# Substitutions in a minibinder against an Azospirillum LprI-domain protein

The target is the lysozyme inhibitor LprI N-terminal domain-containing protein from Azospirillum.

Target sequence: MLESLSRRSILAGASAVALAGPVSADAADPFGAAIASLEGRAPAAGPDPVLSLCAHWREVDAKCEGANKRVDAHWNELEQAGLTHDEIQRDPIQRVMWDETYRWSAEVDAAESVICSTPAATPAGILAKLEVWKQTSEALVGDCLLVVSAIEDLRRLVHGDAGPAADEGRAAA

Starting binder sequence: PSKEEIKEMIRKARAKFRALKAEVEELLEAAEKNPDKFKELIFKLKELRNEFSERIDFAEKVINA

Here is the predicted structure of the unmutated complex.
């Protein structure tokens, strides 16, 4: 288990140093908040938008995994051709393939961020968030934002059924 | 990262899963008061609780190795 650390985590670590790329602070995703606000106006009659967002996440995650596999395969080809570790790291084609993995990784992170910022309207939406989290958790040190988001949605649905008794701000510990 | 740095990251993850497990247990108790509405979610919450327990147990083995 530990010996096969996620290739996405390993590649992100090594390549983040090499690119010195922007710290995707995710500060600029106002569309996620705006879409959630607009969809909140049409309560629960249609499908929960979280379901579509999770399906999109899976599509992008699959593309990211495919890009990682292509990077690994090309690295192995260069090794078989006799290139040293340093020569492979400087190979222009290898560098382009790493850039592709970074683009897909950013798309995966963006898709996850939209899911986290979109309140689930139904128990099915909450379940979808938890299923995405299970698919992203490849190591113990992974982020749990999806689970936190799902728990907040569940708390809202549970207390919404119990009525507004908890709305006076007296969150008795 | 060194072996000790990895263990420290795993200790932090263990603490996070313990906290999440406790929160899931609280919500599971509340959801079971209305089981017809939350039936499928209750099942998934029990699965999630077990998943957190497994990750906590795995972290214990790594930390102690």
């Amino acid at each position: 288990m530990l010996e096969s650390l996620s290739r996405r985590s390993i590649l992100a670590g090594a390549s983040a140093v090499a690119l010195a790329g922007p710290v995707s602070a995710d500060a600029a995703d106002p569309f996620g908040a705006a879409i959630a606000s607009l969809e909140g106006r049409a309560p629960a009659a249609g499908p929960d938008p979280v379901l579509s967002l999770c399906a999109h996440w899976r599509e992008v995650d699959a593309k990211c995994e495919g890009a990682n596999k292509r990077v690994d395969a090309h690295w192995n080809e260069l090794e078989q051709a006799g290139l040293t570790h340093d020569e492979i790291q400087r190979d222009p084609i290898q560098r382009v393939m790493w850039d592709e993995t970074y683009r897909w990784s950013a798309e995966v992170d963006a898709a996850e961020s939209v899911i986290c910022s979109t309140p689930a309207a139904t128990p099915a939406g909450i379940l979808a968030k938890l299923e995405v989290w299970k698919q992203t958790s490849e190591a113990l040190v992974g982020d749990c934002l999806l689970v936190v988001s799902a728990i907040e949605d569940l708390r809202r649905l549970v207390h919404g059924d119990a009525g507004p008794a908890a709305d006076e701000g007296r969150a008795a510990a | 990262p060194s072996k000790e740095e990895i263990k420290e990251m795993i200790r932090k993850a263990r603490a996070k899963f313990r906290a999440l497990k406790a929160e899931v247990e609280e919500l599971l108790e509340a959801a079971e008061k209305n089981p017809d509405k939350f039936k499928e979610l209750i099942f998934k919450l029990k699965e999630l609780r077990n998943e957190f327990s497994e990750r906590i147990d795995f972290a214990e083995k790594v930390i102690n190795a």

All structures and binding outcomes here are computational estimates, and none has been measured.

## Around the target's Trp133 and Val158

The first mutant puts phenylalanine in place of Leu48 and leucine in place of Phe52, both on the binder's helix 2. Leu48 rests on the target's Leu130 and Trp133, and Phe52 on its Trp133 and Val147. The exchange is predicted to be tolerated, without gain, so the starting design remains the incumbent, the best so far. The binder shifts: Phe48 meets the target's Leu130, Val147 and Ile151, while Leu52 only grazes Trp133. The relocated ring may make up for the one removed.

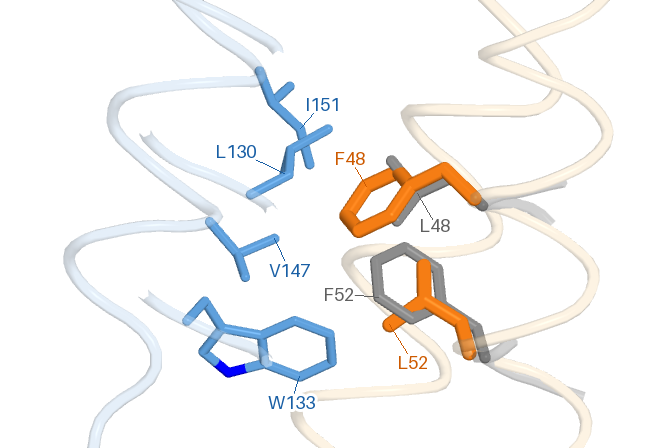
Phenylalanine in place of Leu48 and leucine in place of Phe52, with old side chains gray, new ones orange, and the target's Leu130, Trp133, Val147 and Ile151 blue. These views use one predicted model apiece and draw its polar contacts as dashes; the text follows the consensus of the predictions, so the two can differ.

Next come isoleucine in place of Leu27, a helix 1 residue lying against the target's Leu154 and Arg155, and lysine in place of Phe38, which covers the target's Leu157 and Val158 from helix 2. Predicted affinity decreases, and no reliable binding arrangement emerges. A charged lysine probably suits that nonpolar patch poorly, although this pair alone cannot assign the blame.

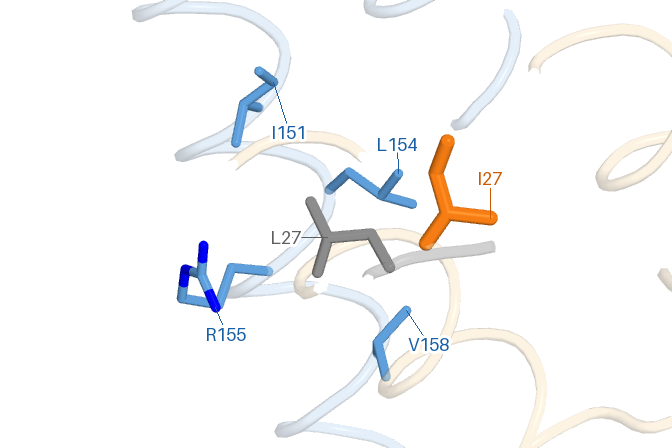
Isoleucine in place of Leu27, beside the target's Ile151, Leu154, Arg155 and Val158.

Alanine in place of Lys37 shortens a helix 2 side chain that just brushes the target's Asp161. The substitution is predicted to be harmless but brings no advantage and is not kept. Ala37 makes only glancing contact with the target's Pro123, suggesting that this position contributes little.

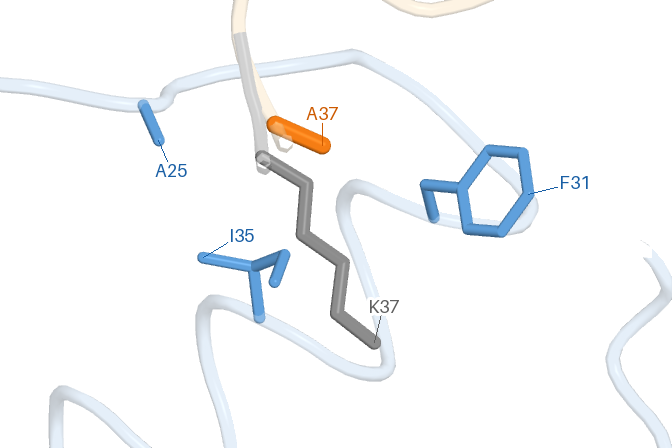
Alanine in place of Lys37, with the target's Ala25, Phe31 and Ile35.

## The binding face of helix 2

Phenylalanine in place of Leu48 now accompanies leucine in place of Arg55. Leu48 contacts the target's Leu130 and Trp133, while Arg55 lies along its Trp133 and Leu140 and hydrogen-bonds to the backbone of its Ser137. This mutant is predicted to bind more weakly, and its contacts are uncertain. A leucine side chain cannot make that hydrogen bond, but placing Phe48 beside the retained Phe52 could also cause crowding.

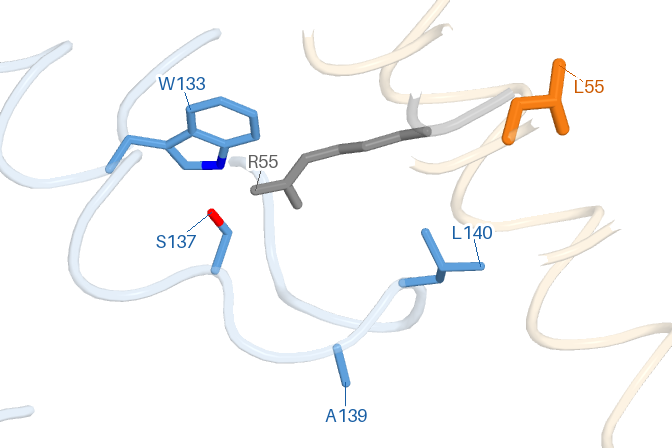
Leucine in place of Arg55, near the target's Trp133, Ser137, Ala139 and Leu140.

Glycine in place of Leu48 removes the side chain that meets the target's Leu130 and Trp133. The mutant comes out behind in the prediction, with no dependable placement on the target. Glycine offers almost no nonpolar surface and tends to destabilize helices, so both packing and helix stability may suffer.

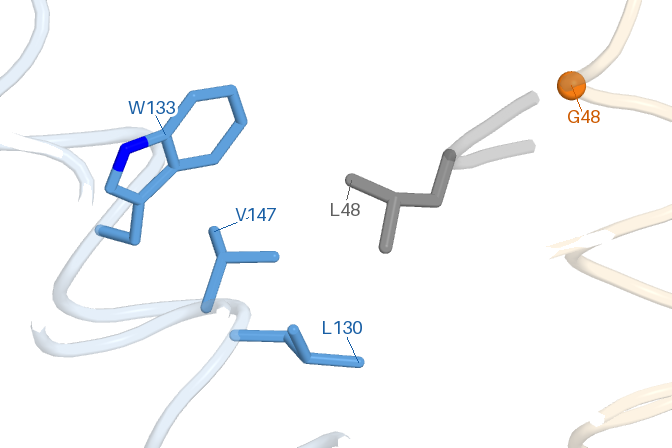
Glycine in place of Leu48, opposite the target's Leu130, Trp133 and Val147.

A broader mutant has tryptophan in place of Met9, isoleucine in place of Leu45, phenylalanine in place of Leu48 and threonine in place of Arg55. On the target, Val141 meets helix 1's Met9, Leu154 meets Leu45, Leu130 and Trp133 meet Leu48, and Trp133, Ser137 and Leu140 meet Arg55. The combination is predicted to be damaging, and the new contacts cannot be established. Threonine is probably too short to stand in for arginine, though any of the four could contribute.

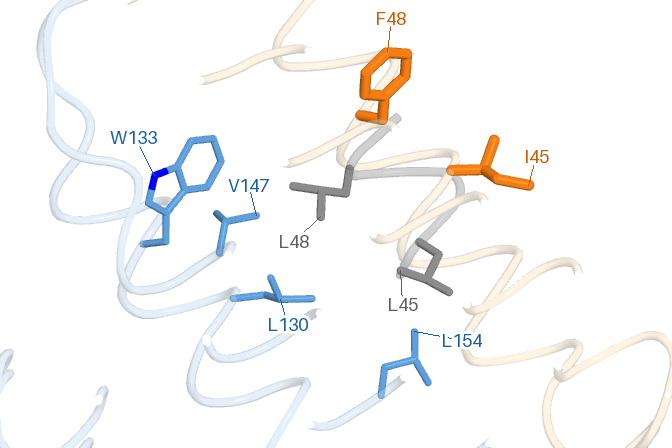
Phenylalanine in place of Leu48 and isoleucine in place of Leu45, with the target's Leu130, Trp133, Val147 and Leu154.

Tyrosine in place of Leu20 and aspartate in place of Phe52 alter both helices around the target's Val147. Both original residues touch it, with Leu20 also reaching the target's Cys144 and Phe52 its Trp133. Predicted affinity falls, and the binder's position is unresolved. Burying a carboxylate among nonpolar groups is usually costly, making Asp52 the likelier cause.

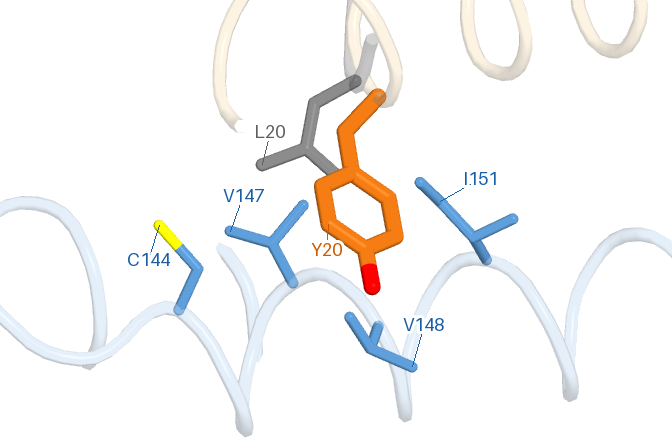
Tyrosine in place of Leu20, near the target's Cys144, Val147, Val148 and Ile151.

Methionine in place of Arg55, on its own, changes the residue that spans the target's Trp133 and Leu140 and bonds to its Ser137 backbone. It is predicted to be harmful. No trustworthy complex is available to inspect, but methionine keeps a long, flexible chain while losing the guanidinium group, so arginine's charged, hydrogen-bonding tip appears to matter.

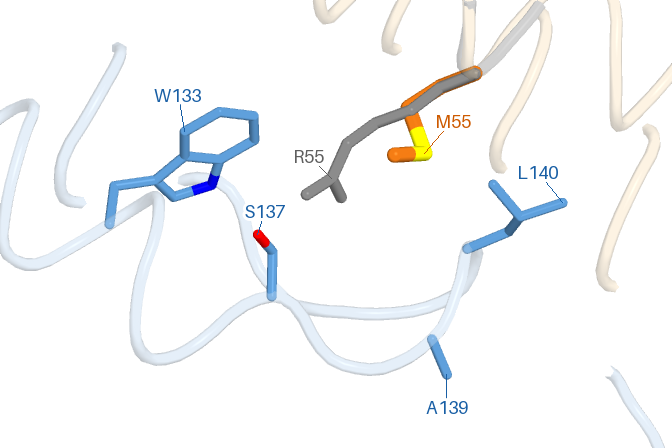
Methionine in place of Arg55, with the target's Trp133, Ser137, Ala139 and Leu140.

Another mutant combines phenylalanine in place of both Leu41 and Leu45, asparagine in place of Glu47 and valine in place of Phe58. Both leucines touch the target's Leu154, and Leu41 also meets its Ile126 and Leu127. Glu47 skims the target's Lys134, and Phe58 rests on its Leu140. Predicted binding weakens, without a credible bound structure, and the starting design is still the incumbent. Two added rings a turn apart may be too bulky, but their effect is not isolated.

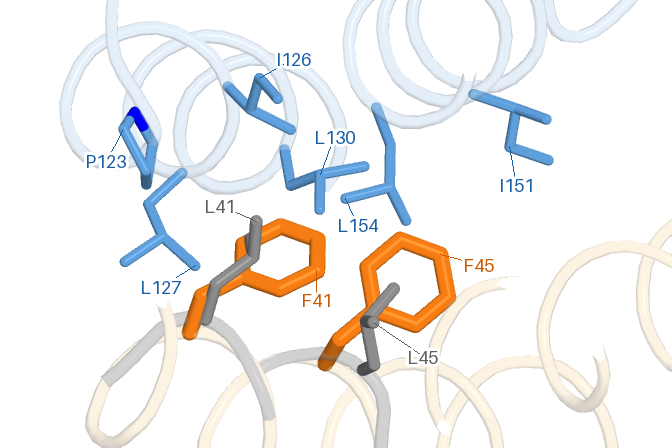
Phenylalanine in place of Leu41 and Leu45, near the target's Ile126, Leu127, Leu130 and Leu154.

## Helix 1 and its neighbours

Isoleucine in place of Leu27 returns alone, at the site facing the target's Leu154 and Arg155. Predicted affinity increases greatly, and this mutant becomes the incumbent. Ile27 keeps both partners and adds the target's Val158. Elsewhere, binder Phe38 gains the target's Leu154 and binder Glu51 forms a salt bridge with its Lys134, while some helix 1 contacts disappear. Branching nearer the backbone may fit this surface better. The earlier loss with Ile27 and Lys38 now points to the replacement of Phe38.

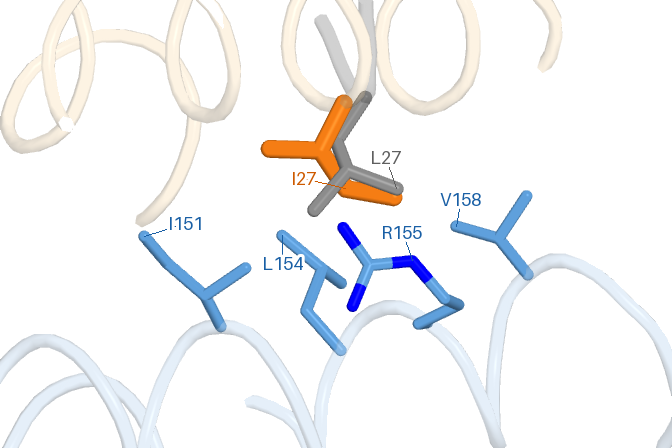
Isoleucine in place of Leu27, facing the target's Ile151, Leu154, Arg155 and Val158.

Onto this incumbent go tryptophan in place of Ile10, isoleucine in place of Leu20, tyrosine in place of Leu41 and valine in place of Leu45. Ile10 has no consistent partner, and Leu20 touches the target's Cys144. Leu41 sits among the target's Ile126, Leu127 and Leu154, while Leu45 grazes its Leu130 and Leu154. The mutant comes out far behind in the prediction. The binder moves, bringing Trp10 onto the target's Leu140, Ile20 onto its Cys144, Val147 and Ile151, and Val45 onto its Leu154. Tyr41 instead meets the target's Ile35 and Pro123. Its larger, more polar side chain may drive the rearrangement, though that is untested alone.

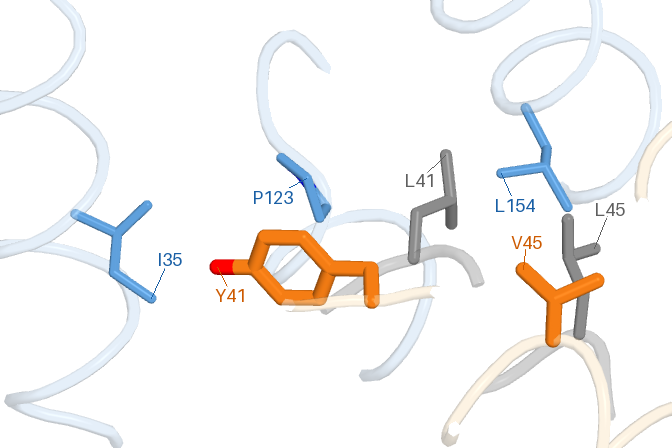
Tyrosine in place of Leu41 and valine in place of Leu45, with the target's Ile35, Pro123 and Leu154.

Tyrosine in place of Phe17 and valine in place of Ala31 both lie on helix 1, where Phe17 leans on the target's Leu140 and Ala31 hardly reaches its Val158. This mutant is predicted to bind more tightly, and both substitutions enter the incumbent. Tyr17 retains the Leu140 contact, hydrogen-bonds to that residue's backbone and touches the target's Cys144. Val31 meets the target's Leu154, although the binder's Glu51 salt bridge is lost. A hydroxyl that satisfies a loop backbone while preserving ring packing is a plausible benefit, but either substitution could be responsible.

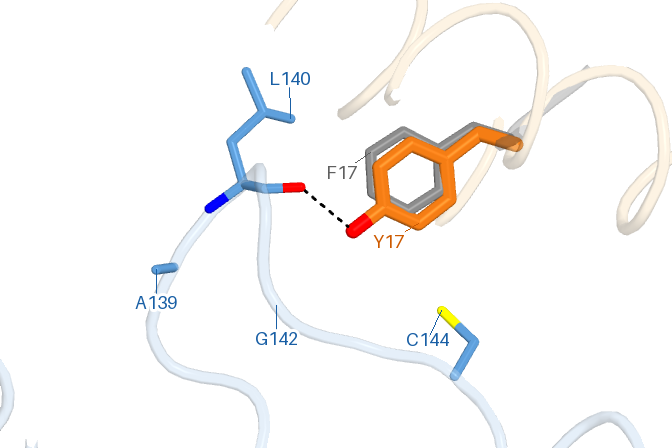
Tyrosine in place of Phe17, beside the target's Ala139, Leu140, Gly142 and Cys144.

## Helix 2 around the target's Trp133 and Lys134

Leucine in place of Glu47 removes a charge from a position only lightly touching the target's Lys134. Predicted affinity decreases sharply. Leu47 finds no stable partner, and the binder shifts, with its Val31 and Phe38 both leaving the target's Leu154. The slight original contact does not explain so large an effect.

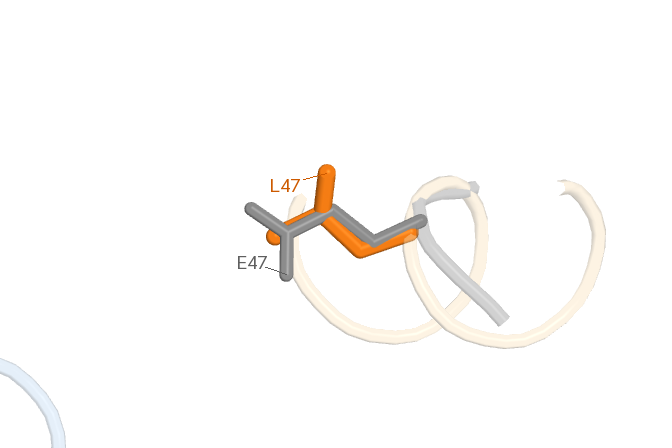
Leucine in place of Glu47, with no target residue near enough to be drawn.

The next mutant carries valine in place of Ile27, proline in place of Leu48, and lysine in place of both Phe52 and Arg55. Ile27 contacts the target's Leu154 and Arg155, Leu48 and Phe52 share its Trp133 and Val147, and Arg55 engages its Trp133, Ser137 and Leu140. The set is predicted to be severely damaging and yields no convincing complex. Proline probably disrupts helix 2, and Lys52 would bring charge to a nonpolar surface, but the individual costs are unknown.

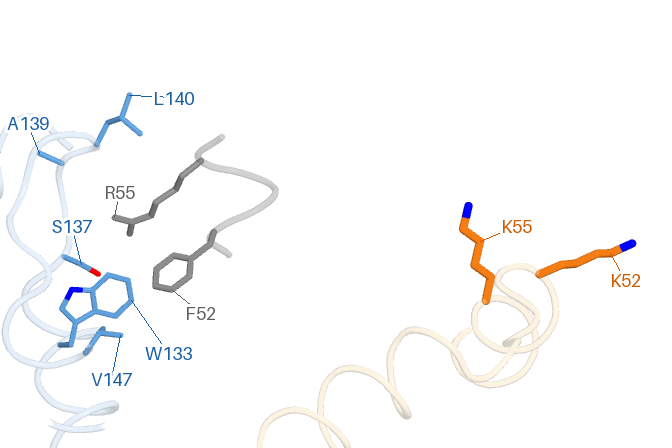
Lysine in place of Arg55 and Phe52, near the target's Trp133, Ser137, Leu140 and Val147.

Leucine in place of Ile6, alanine in place of Val31, isoleucine in place of Lys44 and leucine in place of Glu47 arrive together. Ile6, on helix 1, has no lasting target contact, Val31 touches the target's Leu154, and Glu47 brushes its Lys134. Lys44 lies across the target's Leu127 and Leu130, pairing with its Glu131 but also approaching its like-charged Lys134. The combination is predicted to be advantageous and becomes the incumbent.

The binder settles differently, with Ile44 among the target's Pro123, Ile126, Leu127 and Leu154, Leu47 against its Phe31, and Ala31 against its Val158. Leu6 stays unengaged. Nonpolar packing and relief of charge repulsion at position 44 may outweigh the lost salt bridge. Leu47, predicted to be very harmful alone, now has a partner, which suggests that its value depends on the accompanying substitutions.

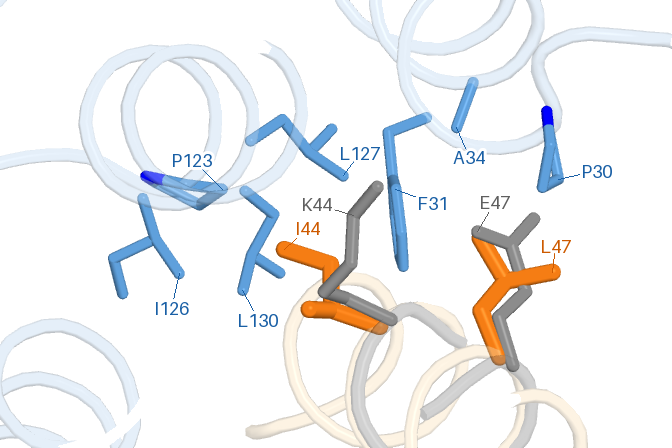
Isoleucine in place of Lys44 and leucine in place of Glu47, with the target's Phe31, Pro123, Ile126 and Leu127.

## Along the target's loop from Ser137 to Cys144

Arginine in place of Lys16 preserves the charge of a helix 1 residue touching the target's Cys144. Predicted affinity is essentially unchanged, and the incumbent keeps lysine. Arg16 maintains that contact and hydrogen-bonds to the backbone of the target's Gly142. The bond may do little more than replace one to water.

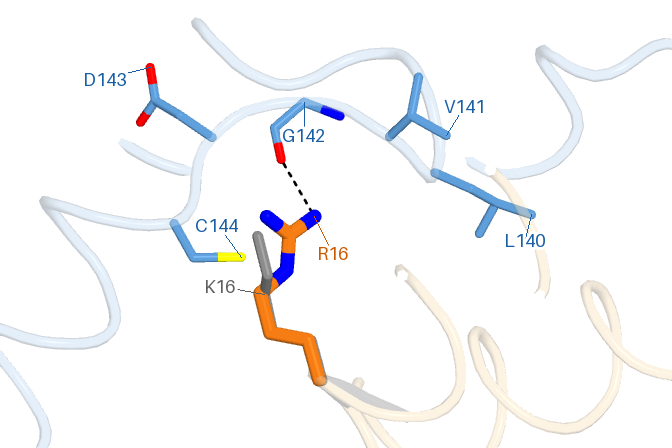
Arginine in place of Lys16, beside the target's loop residues Leu140 to Cys144.

Tyrosine in place of Leu20 is now paired with arginine in place of Leu47. Leu20 contacts the target's Cys144 and Ile151, and Leu47 its Phe31. The mutant comes out level in the prediction and is not carried forward. Tyr20 adds the target's Val147 and Val148, while Arg47 has no steady partner. A gain may offset a loss, or both may be minor. That tyrosine fits here adds to the suspicion on Asp52 in the earlier pairing, although the backgrounds differ.

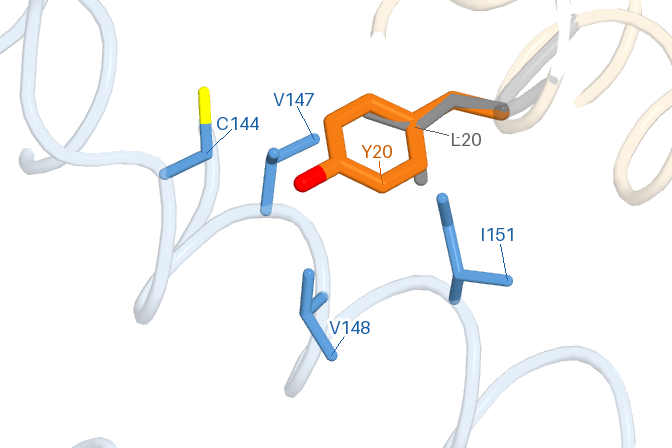
Tyrosine in place of Leu20, opposite the target's Cys144, Val147, Val148 and Ile151.

Tyrosine in place of Ala31 comes with methionine in place of Arg55. Ala31 touches the target's Val158, while Arg55 lies on its Trp133 and Leu140 and bonds to both the backbone and side chain of its Ser137. This mutant is predicted to bind far more weakly. Tyr31 still meets Val158, and Met55 contacts the target's Val23, Trp133, Ala139 and Leu140, but the Ser137 bonds vanish, as does binder Tyr17's bond to the loop. Nonpolar contact apparently cannot replace these polar anchors, in keeping with methionine's result alone, though Tyr31 may add to the loss.

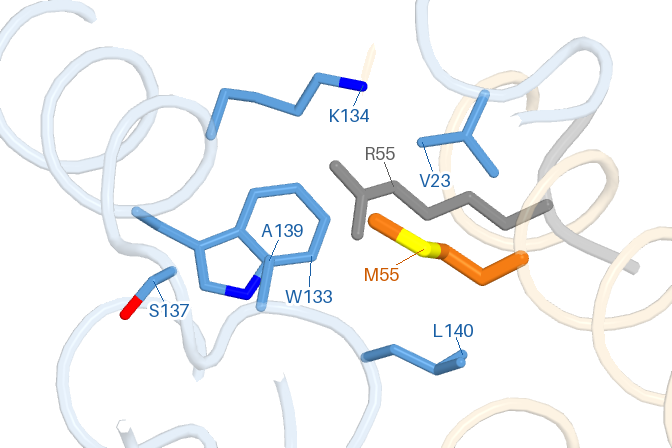
Methionine in place of Arg55, among the target's Val23, Trp133, Ser137, Ala139 and Leu140.

## The whole interface

The best design overall has leucine in place of Ile6, tyrosine in place of Phe17, isoleucine in place of Leu27, isoleucine in place of Lys44 and leucine in place of Glu47. It is predicted to bind far more tightly than the starting design, with a confidently modelled interface.

Final binder sequence: PSKEELKEMIRKARAKYRALKAEVEEILEAAEKNPDKFKELIFILKLLRNEFSERIDFAEKVINA

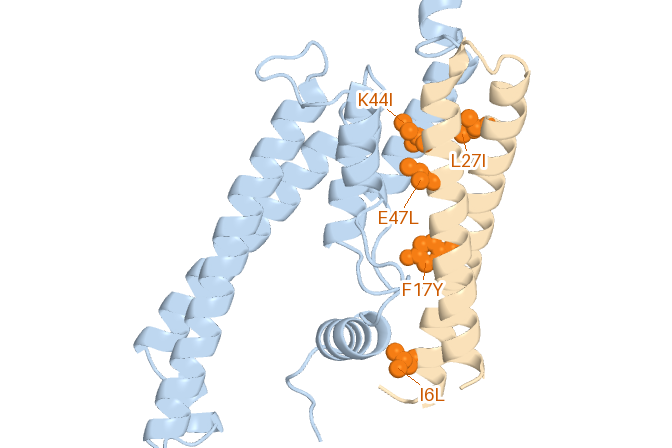
The final complex, with the target pale blue, the binder pale orange and side chains that differ from the start as orange spheres.

The predictions favor a closely fitted nonpolar face against the target's helices, with hydrogen bonds to its loop. On the binder, the clearest preferences are isoleucine at 27, beside the target's Arg155 and Val158, and arginine at 55, reaching its Ser137. Phe38 and substantial hydrophobic side chains at 48 and 52 also appear to carry the interface, supported by leucines at 41 and 45 and leucine or tyrosine at 20. Tyrosine at 17 and the pairing of Ile44 with Leu47 are favored as parts of combinations, while 16 accepts arginine and 37 accepts alanine.

The predictions argue against replacing Arg55, putting glycine at 48, or introducing Leu47 alone beside Lys44. Less directly, they discourage charge at 38 or 52, proline within helix 2, and aromatic bulk at 41 and 45.